The starting design is a 73-residue minibinder that lays its second helix across the target, the sex-regulated protein janus-B from Rhabditida, with its first helix lending support. All structures here are computed, and every gain or loss in binding is a model's prediction rather than a measurement.

Target sequence: MVSQVENVDLDPKGTFKYILIKVVDNQSKESKFIVRGYKRCGYHADILDEVMRTEQKRGLDLDFDCVGGGRIRHEPEKHELLVYGYSQGYGQADHQKSVDIIKTKYPGYNVTFSNEGY

Starting binder sequence: QSPEVLREFFQKIREILAAMRERVEAASRAEGSEEEKEEARLRIVRQYLGLMLHYAREVGLERFADGFAQLLQ

In the middle of the binder's second helix, Gln47, Tyr48, Leu51 and Tyr55 meet a target helix running from His44 to Gln56. At one end, binder Glu58 hydrogen-bonds to target His44 and Ala45; at the other, binder Arg43 forms a salt bridge with target Asp61. From the first helix, Lys12 pairs with target Asp49 and Arg23 rests against target Gln56. Each step changes the binder and is compared with the incumbent, the best design so far.

## Step 1: Around His54

Does F10L/R29A/H54R/G67F sacrifice predicted binding strength? Yes, a great deal, so the starting design remains the incumbent.

Only position 54 is in steady contact with the target. His54 packs against target Gly89 and Tyr90, whereas arginine keeps the Tyr90 contact and hydrogen-bonds to the Gly89 backbone. Elsewhere, Lys12 loses its salt bridge and Gln47 lets go of target Asp63 and Phe64. The binder may have shifted, though any of the changes could be responsible.

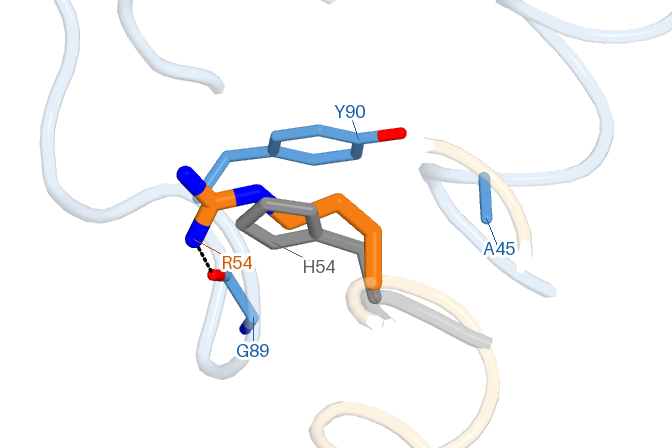
H54R beside target Ala45, Gly89 and Tyr90, with the old side chain gray, the new one orange and target residues blue. Dashes in these pictures mark polar contacts in a single prediction; the text counts only contacts that most of the models share.

## Step 2: Both contact helices

Could you tell me whether A19L/R23L/R43K/Y55F tends to improve or spoil binding? It is predicted to spoil it badly.

Phe55 still packs against the target but lacks the hydroxyl for Tyr55's hydrogen bond to target Asp46. Lys43 keeps the salt bridge but drops the hydrogen bond to target Asn26. Leu19 and Leu23 lie against target Arg53 and Gln56, while Gln47 trades its bond to the target's Phe64 backbone for one to Gln56. The added packing apparently cannot repay the lost bonds.

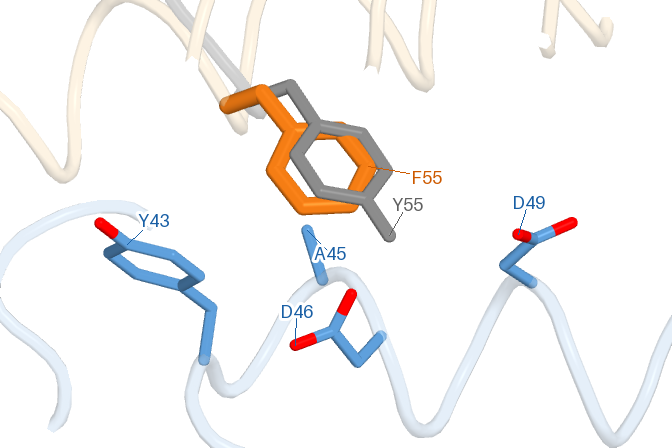
Y55F near target Tyr43, Ala45, Asp46 and Asp49.

## Step 3: The middle of the interface

Is it true that R23P/Q47L/L51I/Y55K would impair recognition of the target? True: predicted recognition falls sharply, and the model finds no reliable placement for the binder.

Proline at 23 is likely to disrupt the first helix. Leu51 normally nestles among target Ala45, Leu48 and Asp49, where isoleucine's branch near the backbone may fit poorly. Leu47 cannot make glutamine's hydrogen bond, and Lys55 gives up the aromatic ring. These possible causes cannot be separated.

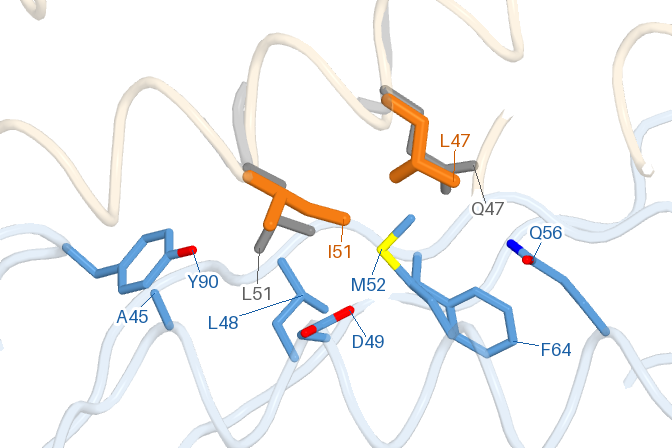
L51I and Q47L overlaid on the incumbent's pose, near target Leu48, Met52 and Phe64.

## Step 4: Gln47 and outlying positions

Would you judge that S28V/G32S/Q47D/L61F makes a better or a worse binder? A far worse one in the prediction, with no dependable pose.

Of these binder residues, only Gln47 holds the target, packing against Met52 and Asp63 and bonding to the Phe64 backbone. Aspartate is shorter and would bring negative charge close to target Asp63. Repulsion is plausible, although the changes at binder loop positions 32 and 61 could also disturb the fold.

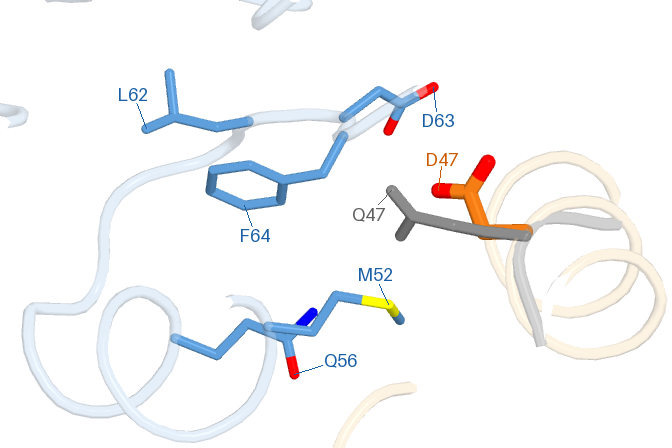
Q47D overlaid on the incumbent's pose, near target Met52, Asp63 and Phe64.

## Step 5: Tyr55 and the margins

Does I16L/R23K/Y55W/R57H cost predicted binding strength? Yes, heavily, and the complex becomes uncertain.

Ile16 and Arg57 only graze target Arg53 and Gly89. More is at stake at Arg23, against target Gln56, and at Tyr55, against target Ala45 and Asp46. Tryptophan is bulkier than tyrosine and holds its hydrogen-bond donor elsewhere, so it may be unable to bond with Asp46 in the same way.

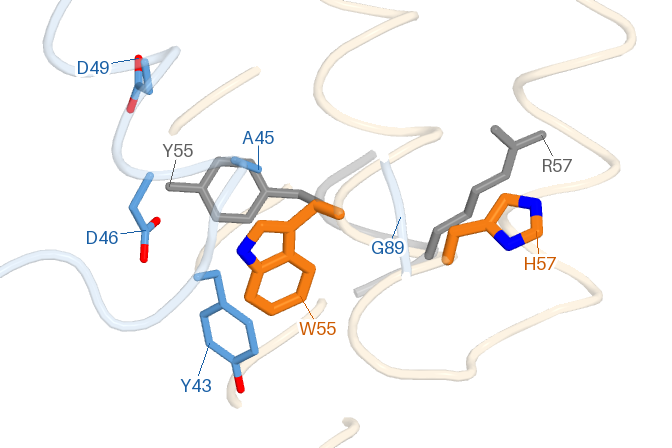
Y55W and R57H near target Ala45, Asp46 and Gly89.

## Step 6: Charges and flexible side chains

Can you say whether K12L/Q47E/L51M/E58M tends to help or harm binding? It is expected to harm it severely, leaving no trustworthy pose.

Leu12 cannot form a salt bridge with target Asp49, and Met58 cannot reproduce glutamate's hydrogen bonds to target His44 and Ala45. Glu47 would place an acid beside target Asp63, while Met51 swaps compact leucine for a more flexible chain. The lost polar contacts probably contribute.

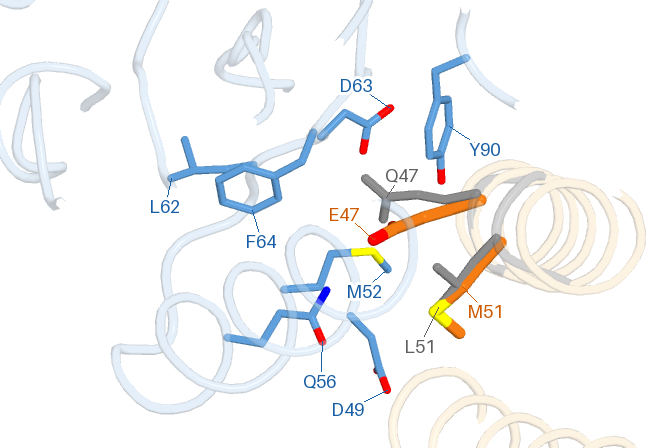
L51M and Q47E overlaid on the incumbent's pose, near target Asp49, Met52 and Asp63.

## Step 7: Ala19 and Glu58

Suppose someone claims that A19E/E58S would impair recognition. Are they correct? By prediction, yes: the loss is large and the binder's position is unresolved.

Glu58 bonds to the backbone of target His44 and Ala45 at the start of their helix, where exposed amide groups welcome a negative charge. Serine is neutral and probably too short to substitute. Ala19 only brushes target Arg53, and any attraction from glutamate there does not rescue the pair.

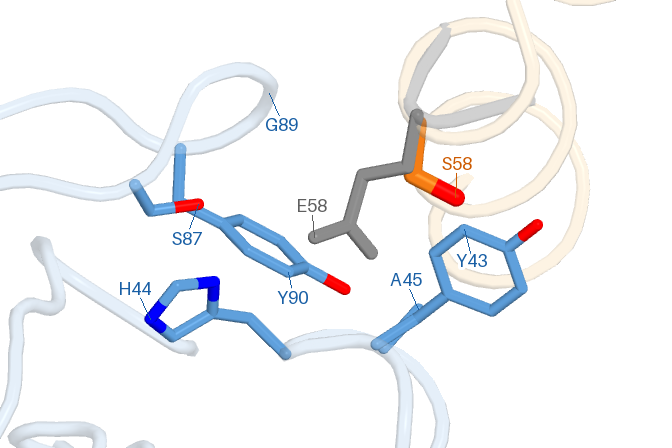
E58S overlaid on the incumbent's pose, near target Tyr43, His44 and Ala45.

## Step 8: Facing the target helix

Could you assess whether K12M/Y48R/L51M/Y55M gives a better or a worse binder? The model expects a much worse one and cannot place it with confidence.

Tyr48 packs against target Met52 and bonds to Gln56, while Tyr55 covers target Ala45 and Asp46. Both rings go, along with Leu51's compact shape and Lys12's charge. Flexible replacements probably supply a less well-defined surface for the target helix.

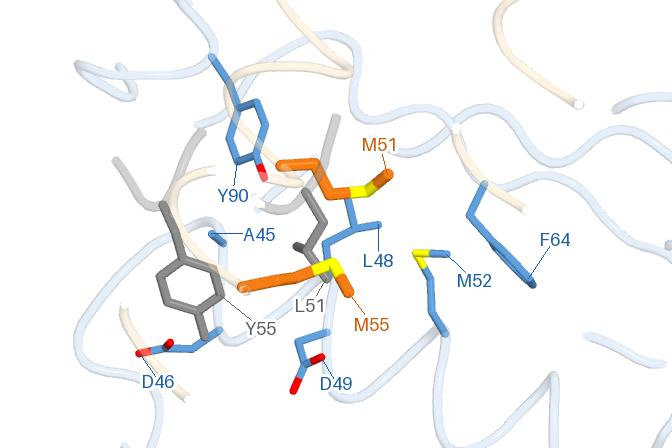
L51M and Y55M near target Ala45, Asp46, Leu48 and Met52.

## Step 9: Ile16 and Glu58

Is predicted binding strength sacrificed with I16V/E58D? Yes, clearly, though less than in the preceding steps.

Asp58 keeps the bonds to the target's His44 and Ala45 backbone and adds bonds to Ser87 and Gly89, but loses contact with the His44 side chain. Val16 stays peripheral, Arg57 settles against target Gly89, and Lys12's salt bridge disappears. Retaining an acid may limit the damage, while glutamate's extra length seems to suit the site better.

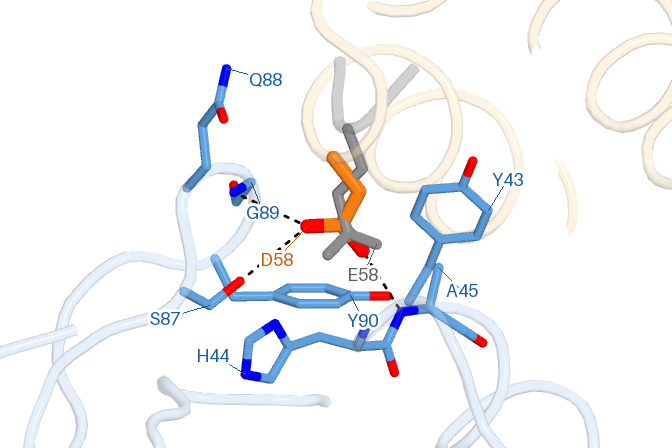
E58D near target His44, Ala45, Ser87 and Gly89.

## Step 10: Arg23 and Val59

Please tell me whether R23H/V59Q tends to improve or spoil binding. The prediction is that it spoils it greatly.

His23 still rests against target Gln56. Gln59 keeps valine's packing against target Tyr43 and adds a hydrogen bond to it, and Ala19 now packs against target Arg53. These contacts do not explain the loss.

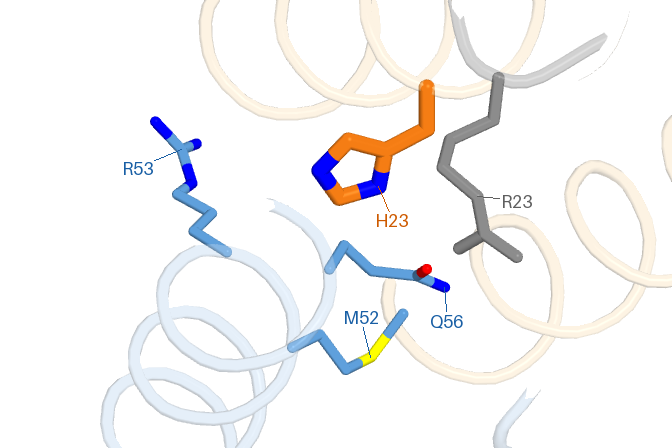
R23H near target Met52, Arg53 and Gln56.

## Step 11: Ala19 and Leu51

True or false: would A19V/L51F impair recognition of the target? True, and severely in the model, which settles on no convincing pose.

Leu51 sits against target Ala45, Leu48 and Asp49, where a rigid phenyl ring may be too large. Valine at peripheral position 19 is also less suited to a helix than alanine, so the two effects remain entangled.

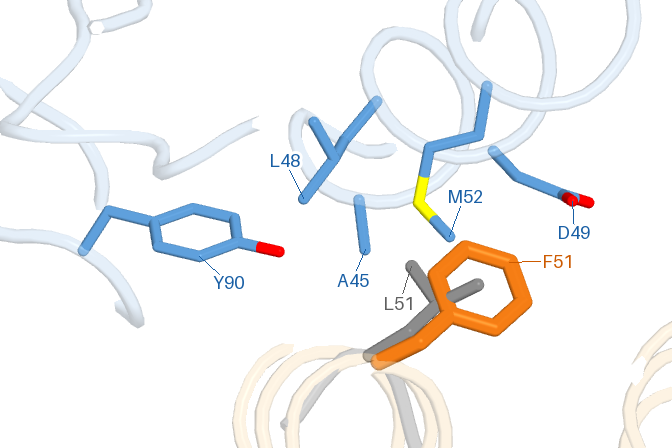
L51F overlaid on the incumbent's pose, near target Ala45, Leu48 and Asp49.

## Step 12: Along the binding face

Might I ask whether A30R/V45T/Q47M/H54A produces a better or a worse binder? A better one, as predicted, and it becomes the incumbent with all its changes carried forward.

Where Ala30 had no steady contact, Arg30 forms a salt bridge with target Asp61, and Arg43 now also pairs with target Asp63. Met47 keeps the packing against target Met52 and Asp63 without glutamine's backbone bond, which is therefore dispensable here. Ala54 still meets target Gly89 and Tyr90, Arg57 packs against Gly89, and Thr45 has no steady contact. Better charge pairing is a reasonable explanation, but no change is tested alone.

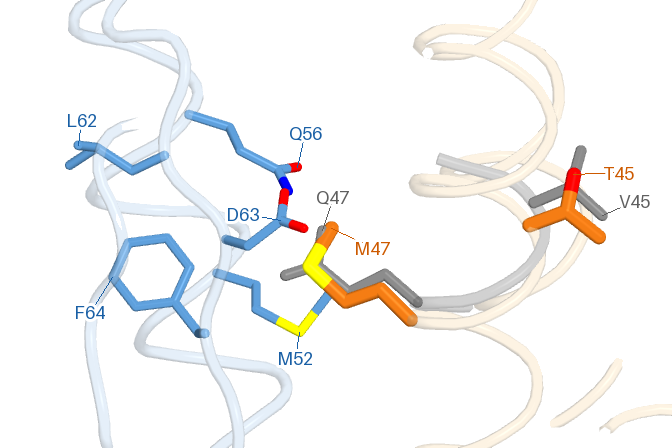
Q47M and V45T, shown with target Met52, Gln56, Asp63 and Phe64.

## Step 13: Arg30 and the central packing

Does R30E/M47I/Y48A/L51F give up predicted strength against the new incumbent? Yes, a large amount, and no reliable pose remains.

Glu30 would face target Asp61 with a like charge. Ala48 removes the ring lying against target Met52, and branched Ile47 may fit that residue less well than methionine. Phe51 again risks crowding the center.

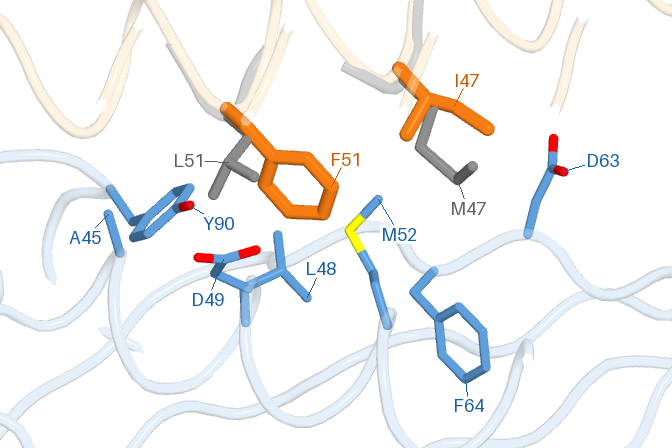
L51F and M47I overlaid on the incumbent's pose, near target Leu48, Met52 and Phe64.

## Step 14: Glu15 and Glu36

Would you let me know whether E15D/E36G tends to improve or spoil binding? It is predicted to improve it, and both changes pass into the next incumbent.

Position 15 bonds to target Arg53 through its own backbone before and after, and position 36 has no steady contact. Elsewhere, Arg23 gains a hydrogen bond to the target's Met52 backbone, while Arg43 gives up its salt bridge with target Asp61. A small repositioning may be responsible, since the changed residues' own contacts do not account for the gain.

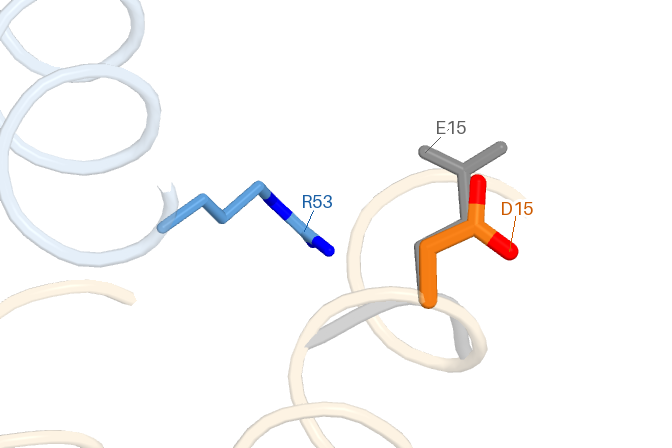
E15D beside target Arg53.

## Step 15: Rings and a glycine

Does the claim hold that A19G/R43Y/Y55H/R57Y would impair recognition? It holds: the computed loss is large and the pose is uncertain.

Tyrosine at binder position 43 cannot keep arginine's salt bridge with target Asp63. His55 may be too short to bond with target Asp46 as Tyr55 does. Tyr57 puts a ring beside target Gly89, and Gly19 may loosen the first helix.

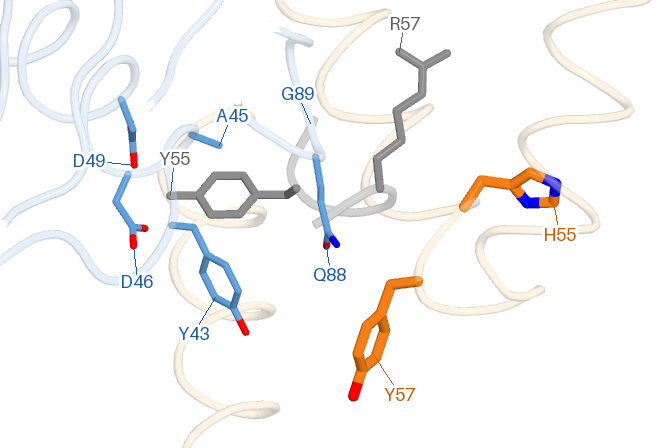
Y55H and R57Y overlaid on the incumbent's pose, near target Tyr43, Asp46 and Gly89.

## Step 16: The first helix

Could I ask whether A19M/R23K yields a better or a worse binder? A plainly worse one, according to the model.

In the incumbent, Arg23 bonds to target Gln56 and to the backbone of Met52 and Leu62. Lysine keeps only the Leu62 bond, probably because its amine cannot span the partners that arginine's broad tip reaches. Met19 packs against target Arg53 and Tyr48 bonds to target Gln56, apparently without compensating.

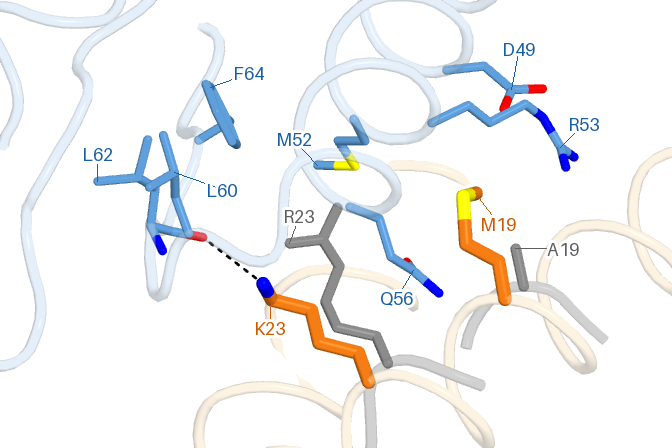
R23K and A19M near target Met52, Arg53, Gln56 and Leu62.

## Step 17: Arg23 and Glu58

Does R23H/E58Q sacrifice predicted binding strength? Yes, greatly, and the model offers no dependable pose.

Histidine probably lacks the reach for Arg23's bonds to the target backbone. Gln58 matches glutamate's length but lacks the charge that suits the helix start at target His44 and Ala45. Either change could be costly.

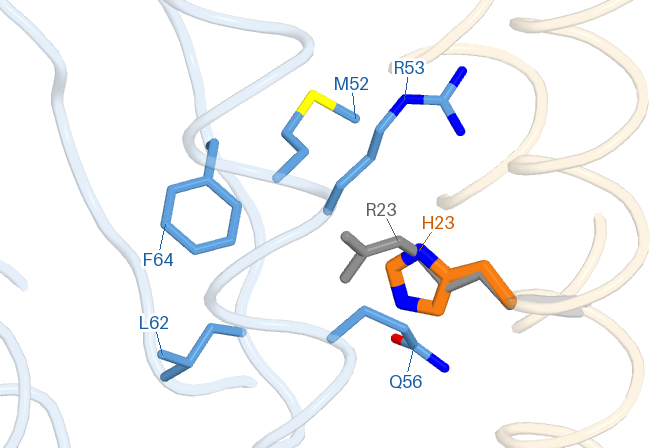
R23H overlaid on the incumbent's pose, near target Met52, Gln56 and Leu62.

## What the predictions favor

The best design is the incumbent from step 14, carrying E15D/A30R/E36G/V45T/Q47M/H54A. Its predicted binding is far better than that of the starting design, and its interface is modelled with confidence.

Final binder sequence: QSPEVLREFFQKIRDILAAMRERVEAASRREGSEEGKEEARLRITRMYLGLMLAYAREVGLERFADGFAQLLQ

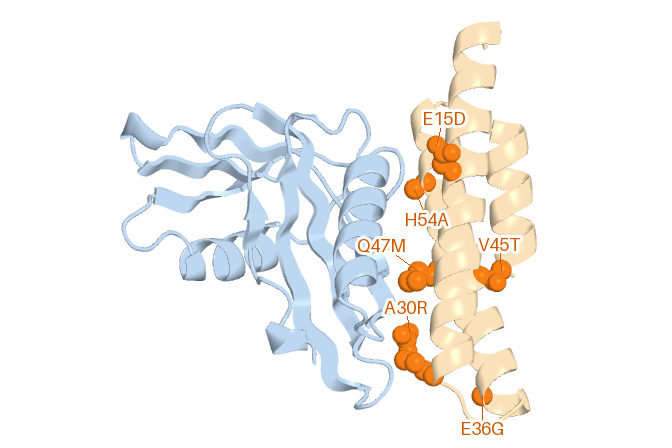
The final complex, with the target pale blue, the binder pale orange and side chains that differ from the start as orange spheres.

Because the changes come in groups, the preferences at single positions are inferences. At the center, the predictions favor nonpolar packing: binder Leu51 against target Ala45 and Leu48, and binder Met47 and Tyr48 against target Met52. Binder Tyr55 supplies both a ring and a hydroxyl for target Asp46, which Lys12 also pairs with in the final design.

At one end, the favored arrangement is glutamate at binder position 58 for the helix start at target His44, with Val59 against target Tyr43 and a small Ala54 sufficing beside target Gly89 and Tyr90. At the other, it is arginine: binder Arg30 and Arg43 for target Asp61 and Asp63, and Arg23 for target Gln56 and the nearby backbone.

The predictions discourage acids at binder positions 30 and 47, a ring at 51, and any of the tested replacements for Arg23, Tyr55 or Glu58.